# A nanobody against the iron efflux pump FieF

The target was FieF, a ferrous-iron efflux pump from Sporotomaculum syntrophicum, represented by a sequence that may be a single domain. Its site spanned a helix, the neighboring strands and nearby loops, including an acidic stretch near the C-terminus.

Target sequence: MVALLIVKEAGDLCRNAFDYLLDSKLTDTEEAKIIAVIEKHGDKFKGFHKLKTRKSGNMRHIDFHITVDPYTTALELHEITGCLKKAMWEEFQNTRVNIHVDPVGEEDQ

Starting nanobody: QVQLVESGGGLVQPGGSLRLSCAASGSIDKYNPRGWYRQAPGKQRELVAHILYAGGALYADSVKGRFTISRDNAKNTVYLQMNSLKPEDTAVYYCNENRYFNANRLVDYEGEYASWGQGTQVTVSS

The predicted pose of the binder on its target:
Amino acid sequence: MVALLIVKEAGDLCRNAFDYLLDSKLTDTEEAKIIAVIEKHGDKFKGFHKLKTRKSGNMRHIDFHITVDPYTTALELHEITGCLKKAMWEEFQNTRVNIHVDPVGEEDQ
Amino acid sequence: QVQLVESGGGLVQPGGSLRLSCAASGSIDKYNPRGWYRQAPGKQRELVAHILYAGGALYADSVKGRFTISRDNAKNTVYLQMNSLKPEDTAVYYCNENRYFNANRLVDYEGEYASWGQGTQVTVSS
């Protein structure tokens, strides 16, 4: 009983340490939370794409593109991206968020 | 390219229920919103419901409280549970995939890119 638990815990610890030594993608659960945050604010933009996630040490890196109306002002963009970054920081500690803005029709460039 | 296949249509009496399914395969963007449309004879296709990747769902006023959209992201499949069916719900039901959405309003982006299935017939009659 105790020996099996120790082997399991040692295995988990080794796997976690391995992930810290190598850059790795965030878990499916973490990515689902990221997408929920993006979509919750989706009345301010038209869509998102090119979501890329990775964890390097204890820092999460979240990169994605949002699609906006071409006539969105710089002030509006600042508020939209700031709101998204704040929401991500509330969900995840030690997070760097990069948000790229694409006008409608320019998403694939 | 994306391939969408609807199923689960049929003939049902008023007040009955049906559950539609739409499986997606091929080169799908799994994060894209999914939707259900319907087209009755002699009418334009209309947006019935859409659902976002994380499960946020919106409905046309004509189906609120009777229809429920859901998605299984692991299977790339969306469902439409239709309860309390009425004769005016008779239509061919189509699922789609679109890259654009609004989280708070049901917006029809039919002028933008969308992938469509071939449809499944739903008939509500005595």

Numbering is sequential along each chain and follows no antibody scheme. Nothing was measured in the laboratory; every structure and outcome came from prediction. At each step, a script changed the best design so far, called the parent, and the variant was compared with it.

## CDR2 and CDR3 across the site

The first step changed binder Leu52 to Ala and Tyr100 to Val, leaving the predicted hold on the target far looser than the parent's. In CDR2, Leu52 had packed on the target's helix at Glu39. In CDR3, Tyr100 had touched target Lys46, Thr67 and Glu107, hydrogen-bonding to the last. With both side chains shortened, no reliable complex emerged, and the blame could not be divided.

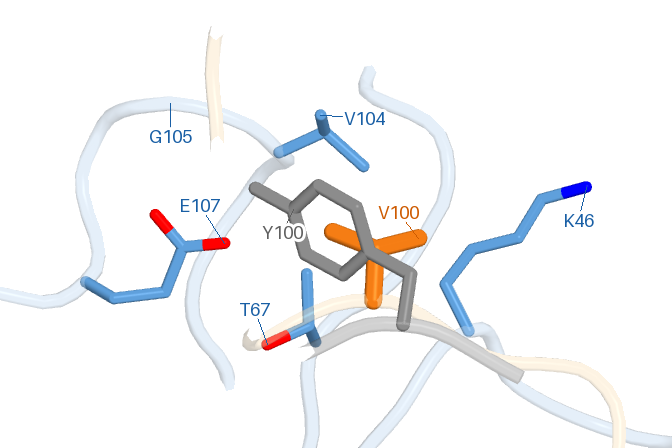
Binder Tyr100 to Val near target Lys46, Thr67 and Glu107, with the old side chain gray, the new one orange and target residues blue. These views use one predicted model apiece and draw its polar contacts as dashes; the text goes by what most predictions agree on, which may be fewer bonds.

For Arg99 to Leu with Ala103 to Tyr, both in CDR3, the takeaway was weaker predicted binding. Arg99 had packed on target Glu107 and formed a salt bridge with Asp108, whereas uncharged leucine only grazed Gly47. Tyr103 still lay against target Gly42 but lacked alanine's backbone hydrogen bond to it. Either loss could have mattered.

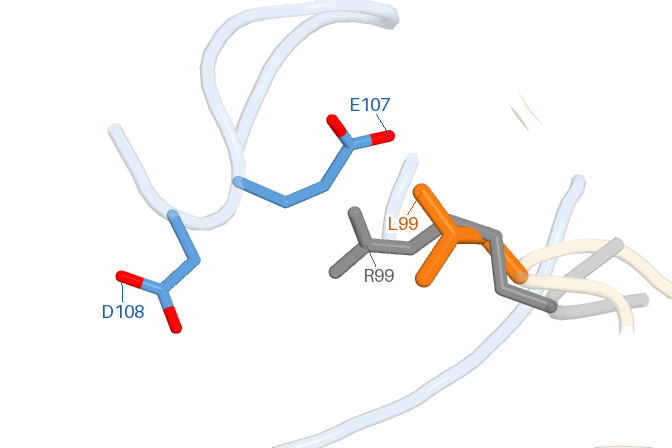
Binder Arg99 to Leu beside target Glu107 and Asp108.

The variant with Gly55 to Glu in CDR2 had lower computed affinity than the parent. Glycine had made no steady contact, and glutamate merely brushed target Glu39 and Lys40, though binder Ala54 gained packing on Ile35. An acid near Glu39, or the loss of glycine's backbone freedom, may have been the cost.

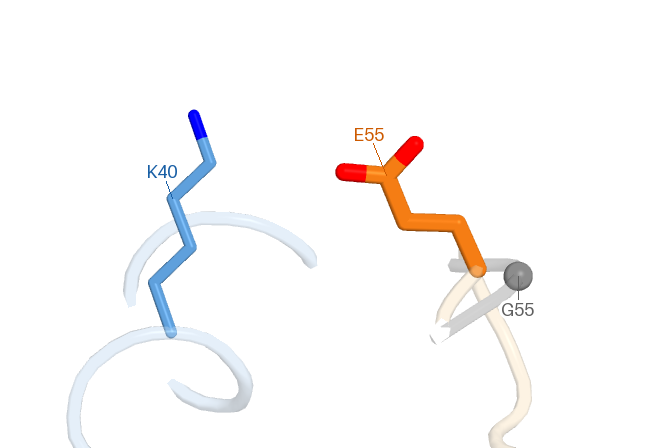
Binder Gly55 to Glu near target Lys40.

Swapped into the parent's CDR3, Gly111 to Asp boosted predicted binding and was carried forward. Neither residue touched the target steadily, and binder Arg99 even lost its packing on target Glu107. The contacts did not explain the gain.

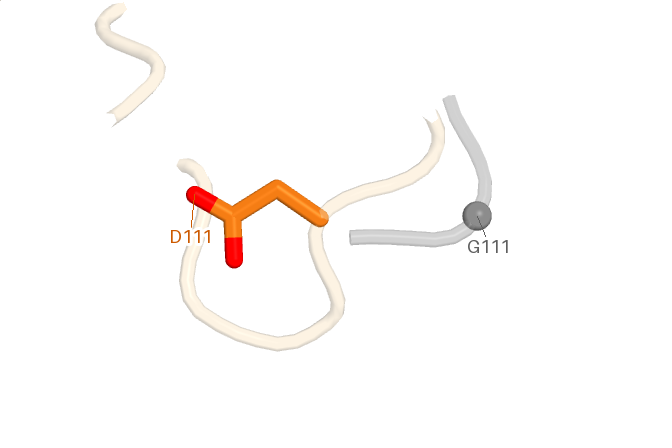
Binder Gly111 to Asp, with the old binder laid onto the new pose and no target residue close enough to draw.

## The helix face and its neighbors

Leu52 to His left the binder gripping the target much less tightly in the prediction. Histidine still packed on target Glu39, but in CDR3, Asn104 lost its hydrogen bond to target Asp43 while Ala103 gained packing there. With only one change made, this suggested that leucine's particular shape and nonpolar surface helped seat the binder.

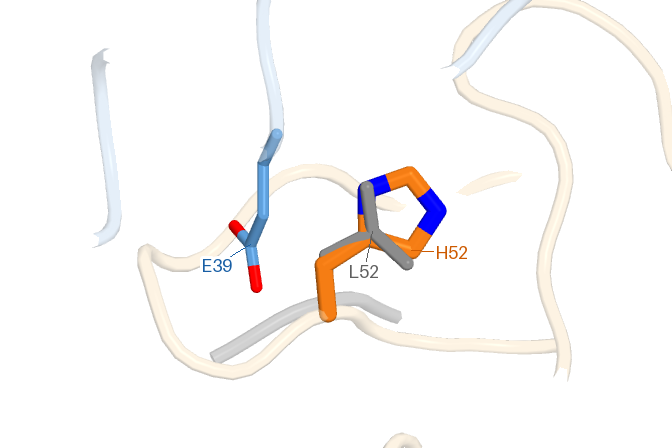
Binder Leu52 to His against target Glu39.

Modelled binding deteriorated sharply after Leu52 to Val with Asn102 to Ser. Valine kept the contact with target Glu39, but serine lost asparagine's packing on Asp43. Binder Ala103 also let go of target Gly42, and Asn104 lost its hydrogen bond to Asp43. New packing of binder Phe101 on target Phe45 apparently could not offset this loosening of CDR3.

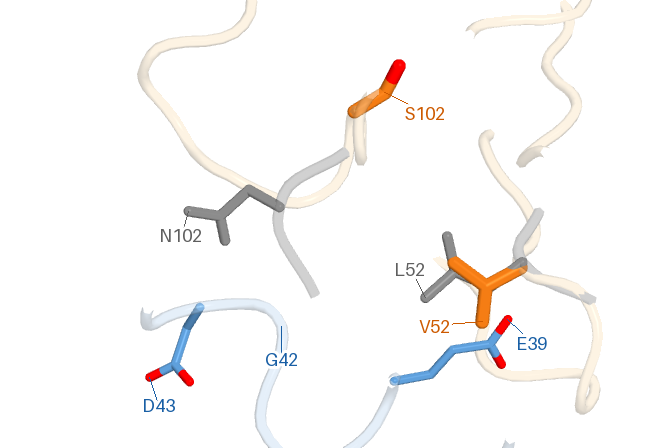
Binder Leu52 to Val and Asn102 to Ser near target Glu39, Gly42 and Asp43.

Tyr53 to Phe with Tyr100 to Glu left the expected hold far looser, with no dependable pose. In CDR2, Tyr53 had packed on target Ile35 and made a backbone hydrogen bond to Glu39. Tyr100 had rested on target Lys46, Thr67, Val104 and Glu107. Replacing that ring with an acid beside Glu107 was plausibly the harsher change, though it was not tested alone.

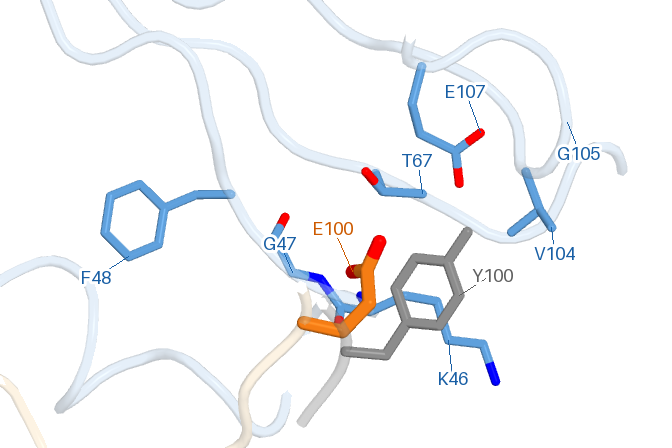
Binder Tyr100 to Glu among target Lys46, Thr67, Val104 and Glu107.

## The strand and the acidic tail

The takeaway for Arg99 to Thr was a decline in predicted binding. In this parent, arginine formed a salt bridge with target Glu107, while short, neutral threonine only skimmed Lys46 and Gly47. The acidic tail seemed to favor a long, positively charged neighbor.

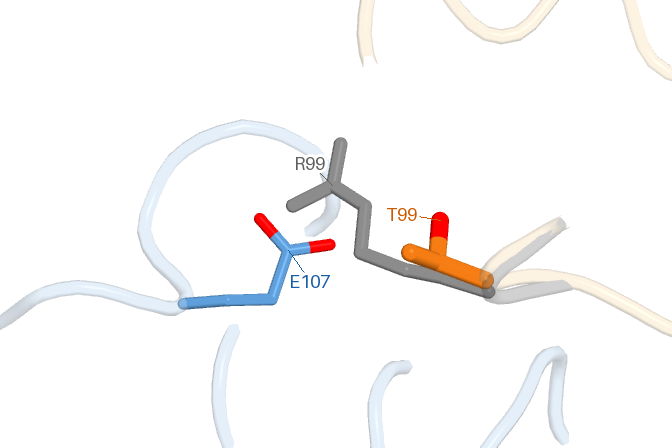
Binder Arg99 to Thr near target Glu107.

Combining Asp29 to Phe in CDR1 with Gly56 to Lys in CDR2 increased computed affinity, and both changes entered the parent. Aspartate had made no steady contact, whereas phenylalanine packed on target Phe48, His49 and Leu51, a patch suited to a nonpolar ring. Lys56, like glycine before it, found no lasting partner, and binder Phe101 lost packing on target Glu39 and Gly42. The new ring was the likelier source of the gain, but was not isolated.

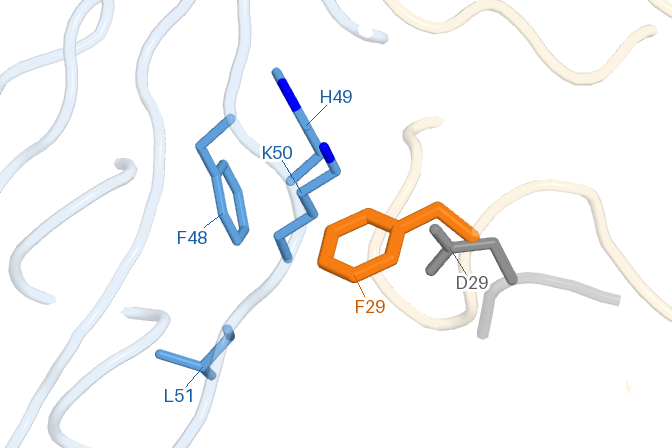
Binder Asp29 to Phe against target Phe48, His49, Lys50 and Leu51.

Introduced into this new parent, Arg99 to Gly impaired predicted binding. The salt bridge to target Glu107 disappeared, leaving only glancing contact with Lys46, Gly47 and Phe48. Binder Phe101 regained target Glu39 and Gly42, which apparently did not make up for the missing arginine.

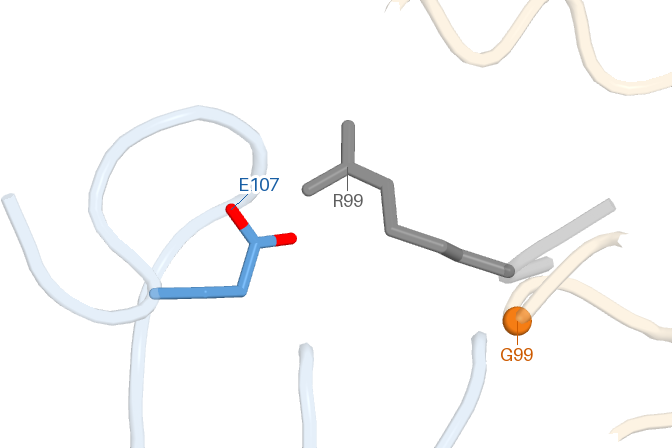
Binder Arg99 to Gly near target Glu107.

Tyr53 to Phe with Tyr109 to Asn was predicted to make binding much weaker. Phe53 preserved tyrosine's contacts with target Ile35 and Glu39, as one would expect when they rely on ring and backbone. In CDR3, Asn109 lost tyrosine's packing on target Lys46, and Asn104 stopped packing on Asp43, although Tyr100 and Phe101 gained contacts. This pointed toward position 109, without clearing Phe53.

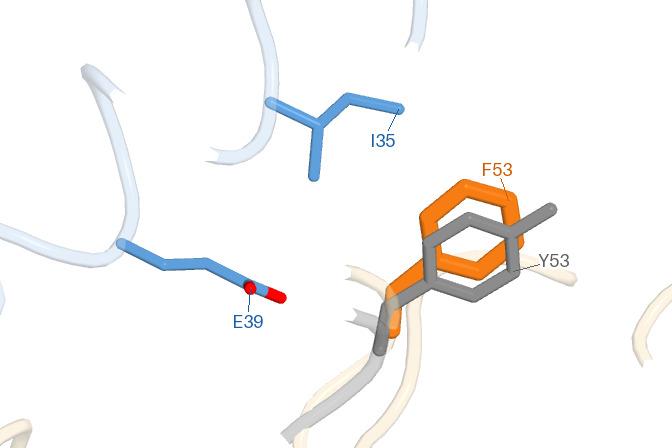
Binder Tyr53 to Phe beside target Ile35 and Glu39.

## CDR1 and CDR3 along the strand

Modelled binding improved after Ile28 to Thr with Asn32 to Tyr, and both CDR1 changes were kept. Position 28 made no steady contact either way. Asn32 had hardly reached target Phe48, while the larger tyrosine packed on His49. That added surface may have outweighed two losses: the salt bridge from binder Arg99 to target Glu107, and Tyr100's packing on target Lys46.

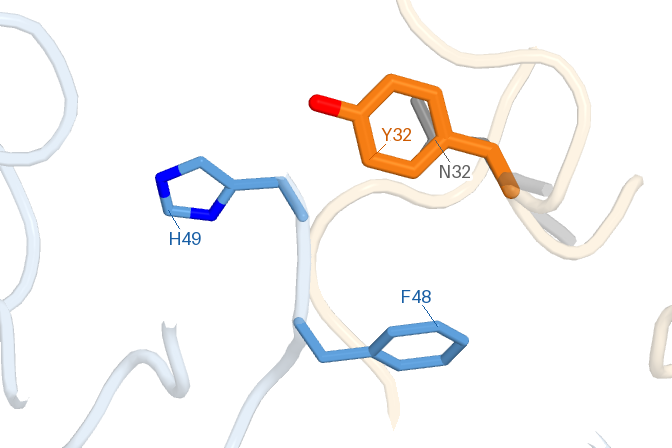
Binder Asn32 to Tyr near target Phe48 and His49.

Arg99 to Met left the predicted hold far looser. Arginine now only brushed target Lys46, Gly47 and Glu107, so no steady salt bridge was at stake. Methionine actually packed on Glu107, and binder Tyr100 and Phe101 gained contacts, but in CDR1 Phe29 lost target Leu51 and Tyr32 lost His49. Arginine may therefore have helped through longer-range attraction or by positioning the loops.

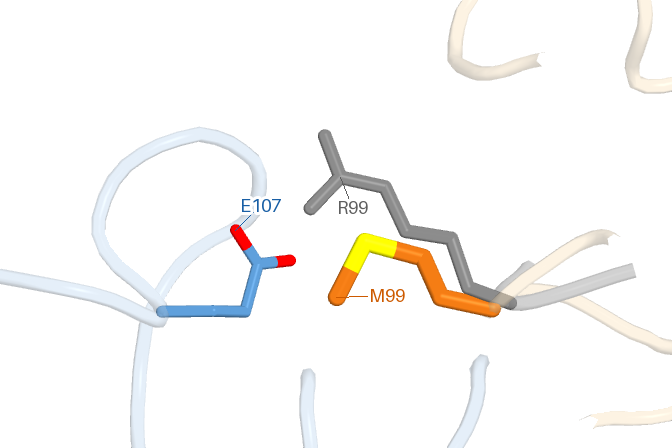
Binder Arg99 to Met beside target Glu107.

For Phe29 to Trp with Tyr100 to Ile, the takeaway was a steep fall in expected binding. Tryptophan retained target Phe48, His49 and Leu51 but lost Lys50, and binder Tyr31 came off Phe48. Isoleucine gave up tyrosine's packing on target Thr67, Val104 and Glu107, along with the hydrogen bond to Glu107. That looked the greater loss, so tryptophan's own effect remained uncertain.

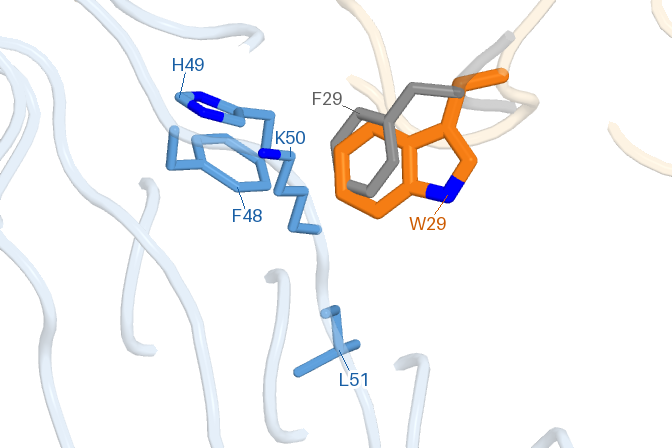
Binder Phe29 to Trp against target Phe48, His49, Lys50 and Leu51.

The variant with Phe29 to Met and Asn104 to His had far lower computed affinity. Methionine made no steady contact where the ring had covered target Phe48 through Leu51, and binder Tyr32 lost His49. His104 packed on target Asp43 without asparagine's hydrogen bond, while binder Asn102 left Asp43. Nonpolar character alone seemed insufficient to keep position 29 on its patch.

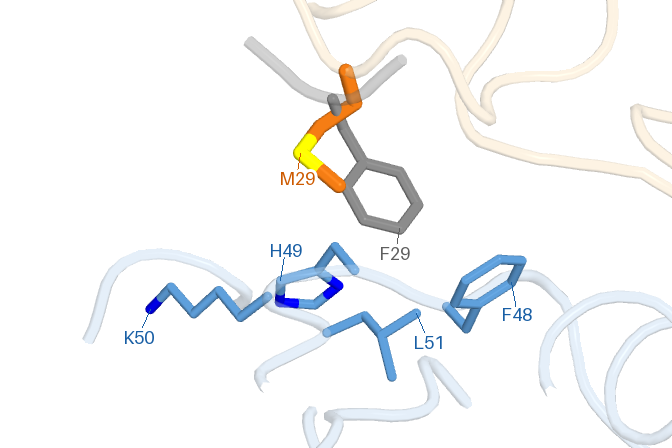
Binder Phe29 to Met near target Phe48, His49, Lys50 and Leu51.

## The CDR3 tip and the loop after the helix

Swapped in together, Tyr100 to His and Phe101 to Ile severely impaired predicted binding. Histidine packed only on target Lys46, abandoning Thr67, Val104 and Glu107. Ile101 kept the backbone hydrogen bond to target Lys46 but traded Gly47 and Phe48 for Glu39, Gly42 and Phe45. Hydrogen bonds to target Gly42 and Asp43 vanished, and binder Glu112 came near the like-charged target Glu107. The two larger rings may have held CDR3 in place.

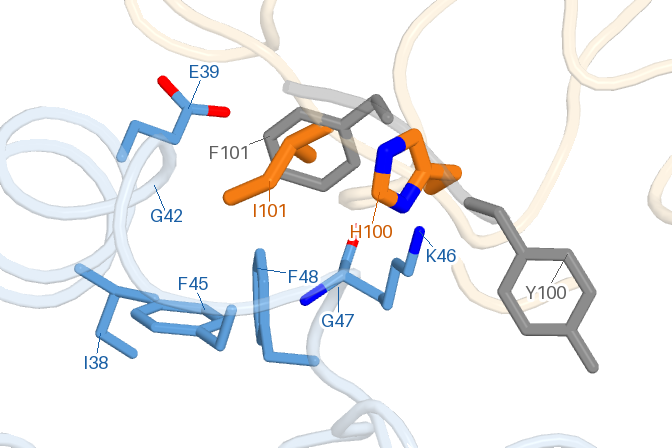
Binder Phe101 to Ile and Tyr100 to His near target Glu39, Gly42, Phe45, Lys46 and Phe48.

Phe29 to Ser with Ala103 to Met left the binder attached much less tightly in the model. Small, polar serine lost the whole patch from target Phe48 to Leu51, and binder Tyr31 lost its hydrogen bond to target Glu31. Met103 spread over target Glu39, Gly42 and Asp43 but, like tyrosine earlier, lacked the backbone bond to Gly42, hinting that bulk fitted poorly here. Binder Asn104 lost its bond to target Asp43 too, and Arg99's restored salt bridge did not rescue the variant.

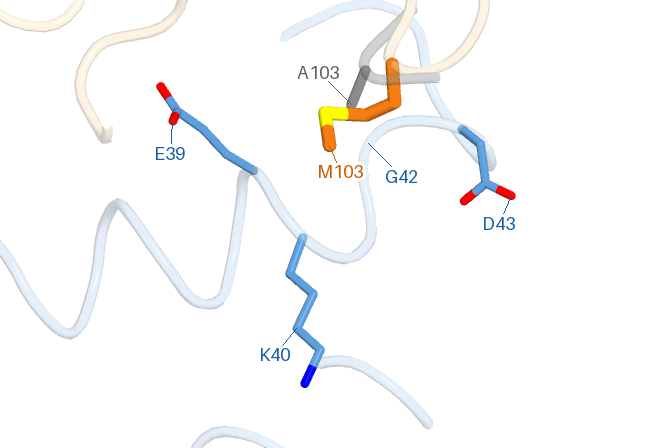
Binder Ala103 to Met beside target Glu39, Lys40, Gly42 and Asp43.

Predicted binding deteriorated greatly after Leu52 to His with Phe101 to Ser, and no trustworthy pose remained. Leu52 had packed on target Glu39, and Phe101 on Gly47 and Phe48. Because His52 alone had been very costly in an earlier parent, serine's share could not be judged.

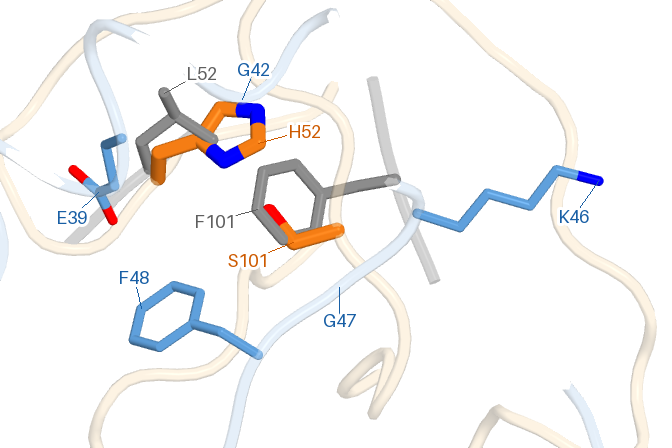
Binder Phe101 to Ser and Leu52 to His, laid onto the parent's pose near target Glu39, Lys46 and Phe48.

## The whole interface

The best design carried Ile28 to Thr, Asp29 to Phe, Asn32 to Tyr, Gly56 to Lys and Gly111 to Asp. Its interface was confidently modelled, and its predicted binding was far better than the start's.

Final nanobody: QVQLVESGGGLVQPGGSLRLSCAASGSTFKYYPRGWYRQAPGKQRELVAHILYAGKALYADSVKGRFTISRDNAKNTVYLQMNSLKPEDTAVYYCNENRYFNANRLVDYEDEYASWGQGTQVTVSS

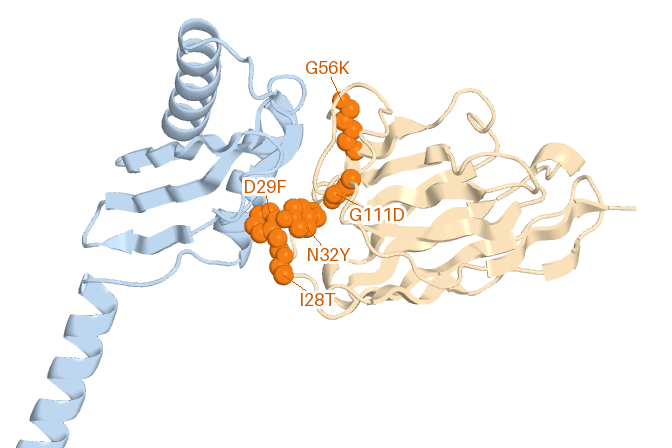
The final complex, with the target pale blue, the binder pale orange and side chains that differ from the start as orange spheres.

The predictions favored aromatic CDR1 side chains along target Phe48 to Leu51: Phe29 and Tyr32, beside Tyr31, which also hydrogen-bonded to target Glu31. On the helix, they favored Leu52 against target Glu39, with binder Tyr53 and Ala54 packing on Ile35 and Ala36 and bonding to Glu39 through backbone.

In CDR3, they favored Tyr100 on target Thr67, Val104 and Glu107, Phe101 on Gly47 and Phe48, and Tyr109 on Lys46. A small residue at binder position 103 suited target Gly42, and asparagines at 102 and 104 suited Asp43. Much of this rested on paired changes, so individual preferences remained inferences.

Single changes gave the clearest predicted warnings: avoid histidine at binder position 52, glutamate at 55 and neutral replacements for Arg99, even when it shows little contact. More broadly, the predictions discouraged shrinking the interface's aromatic side chains or gaining packing at the expense of the hydrogen bonds to target Gly42 and Asp43.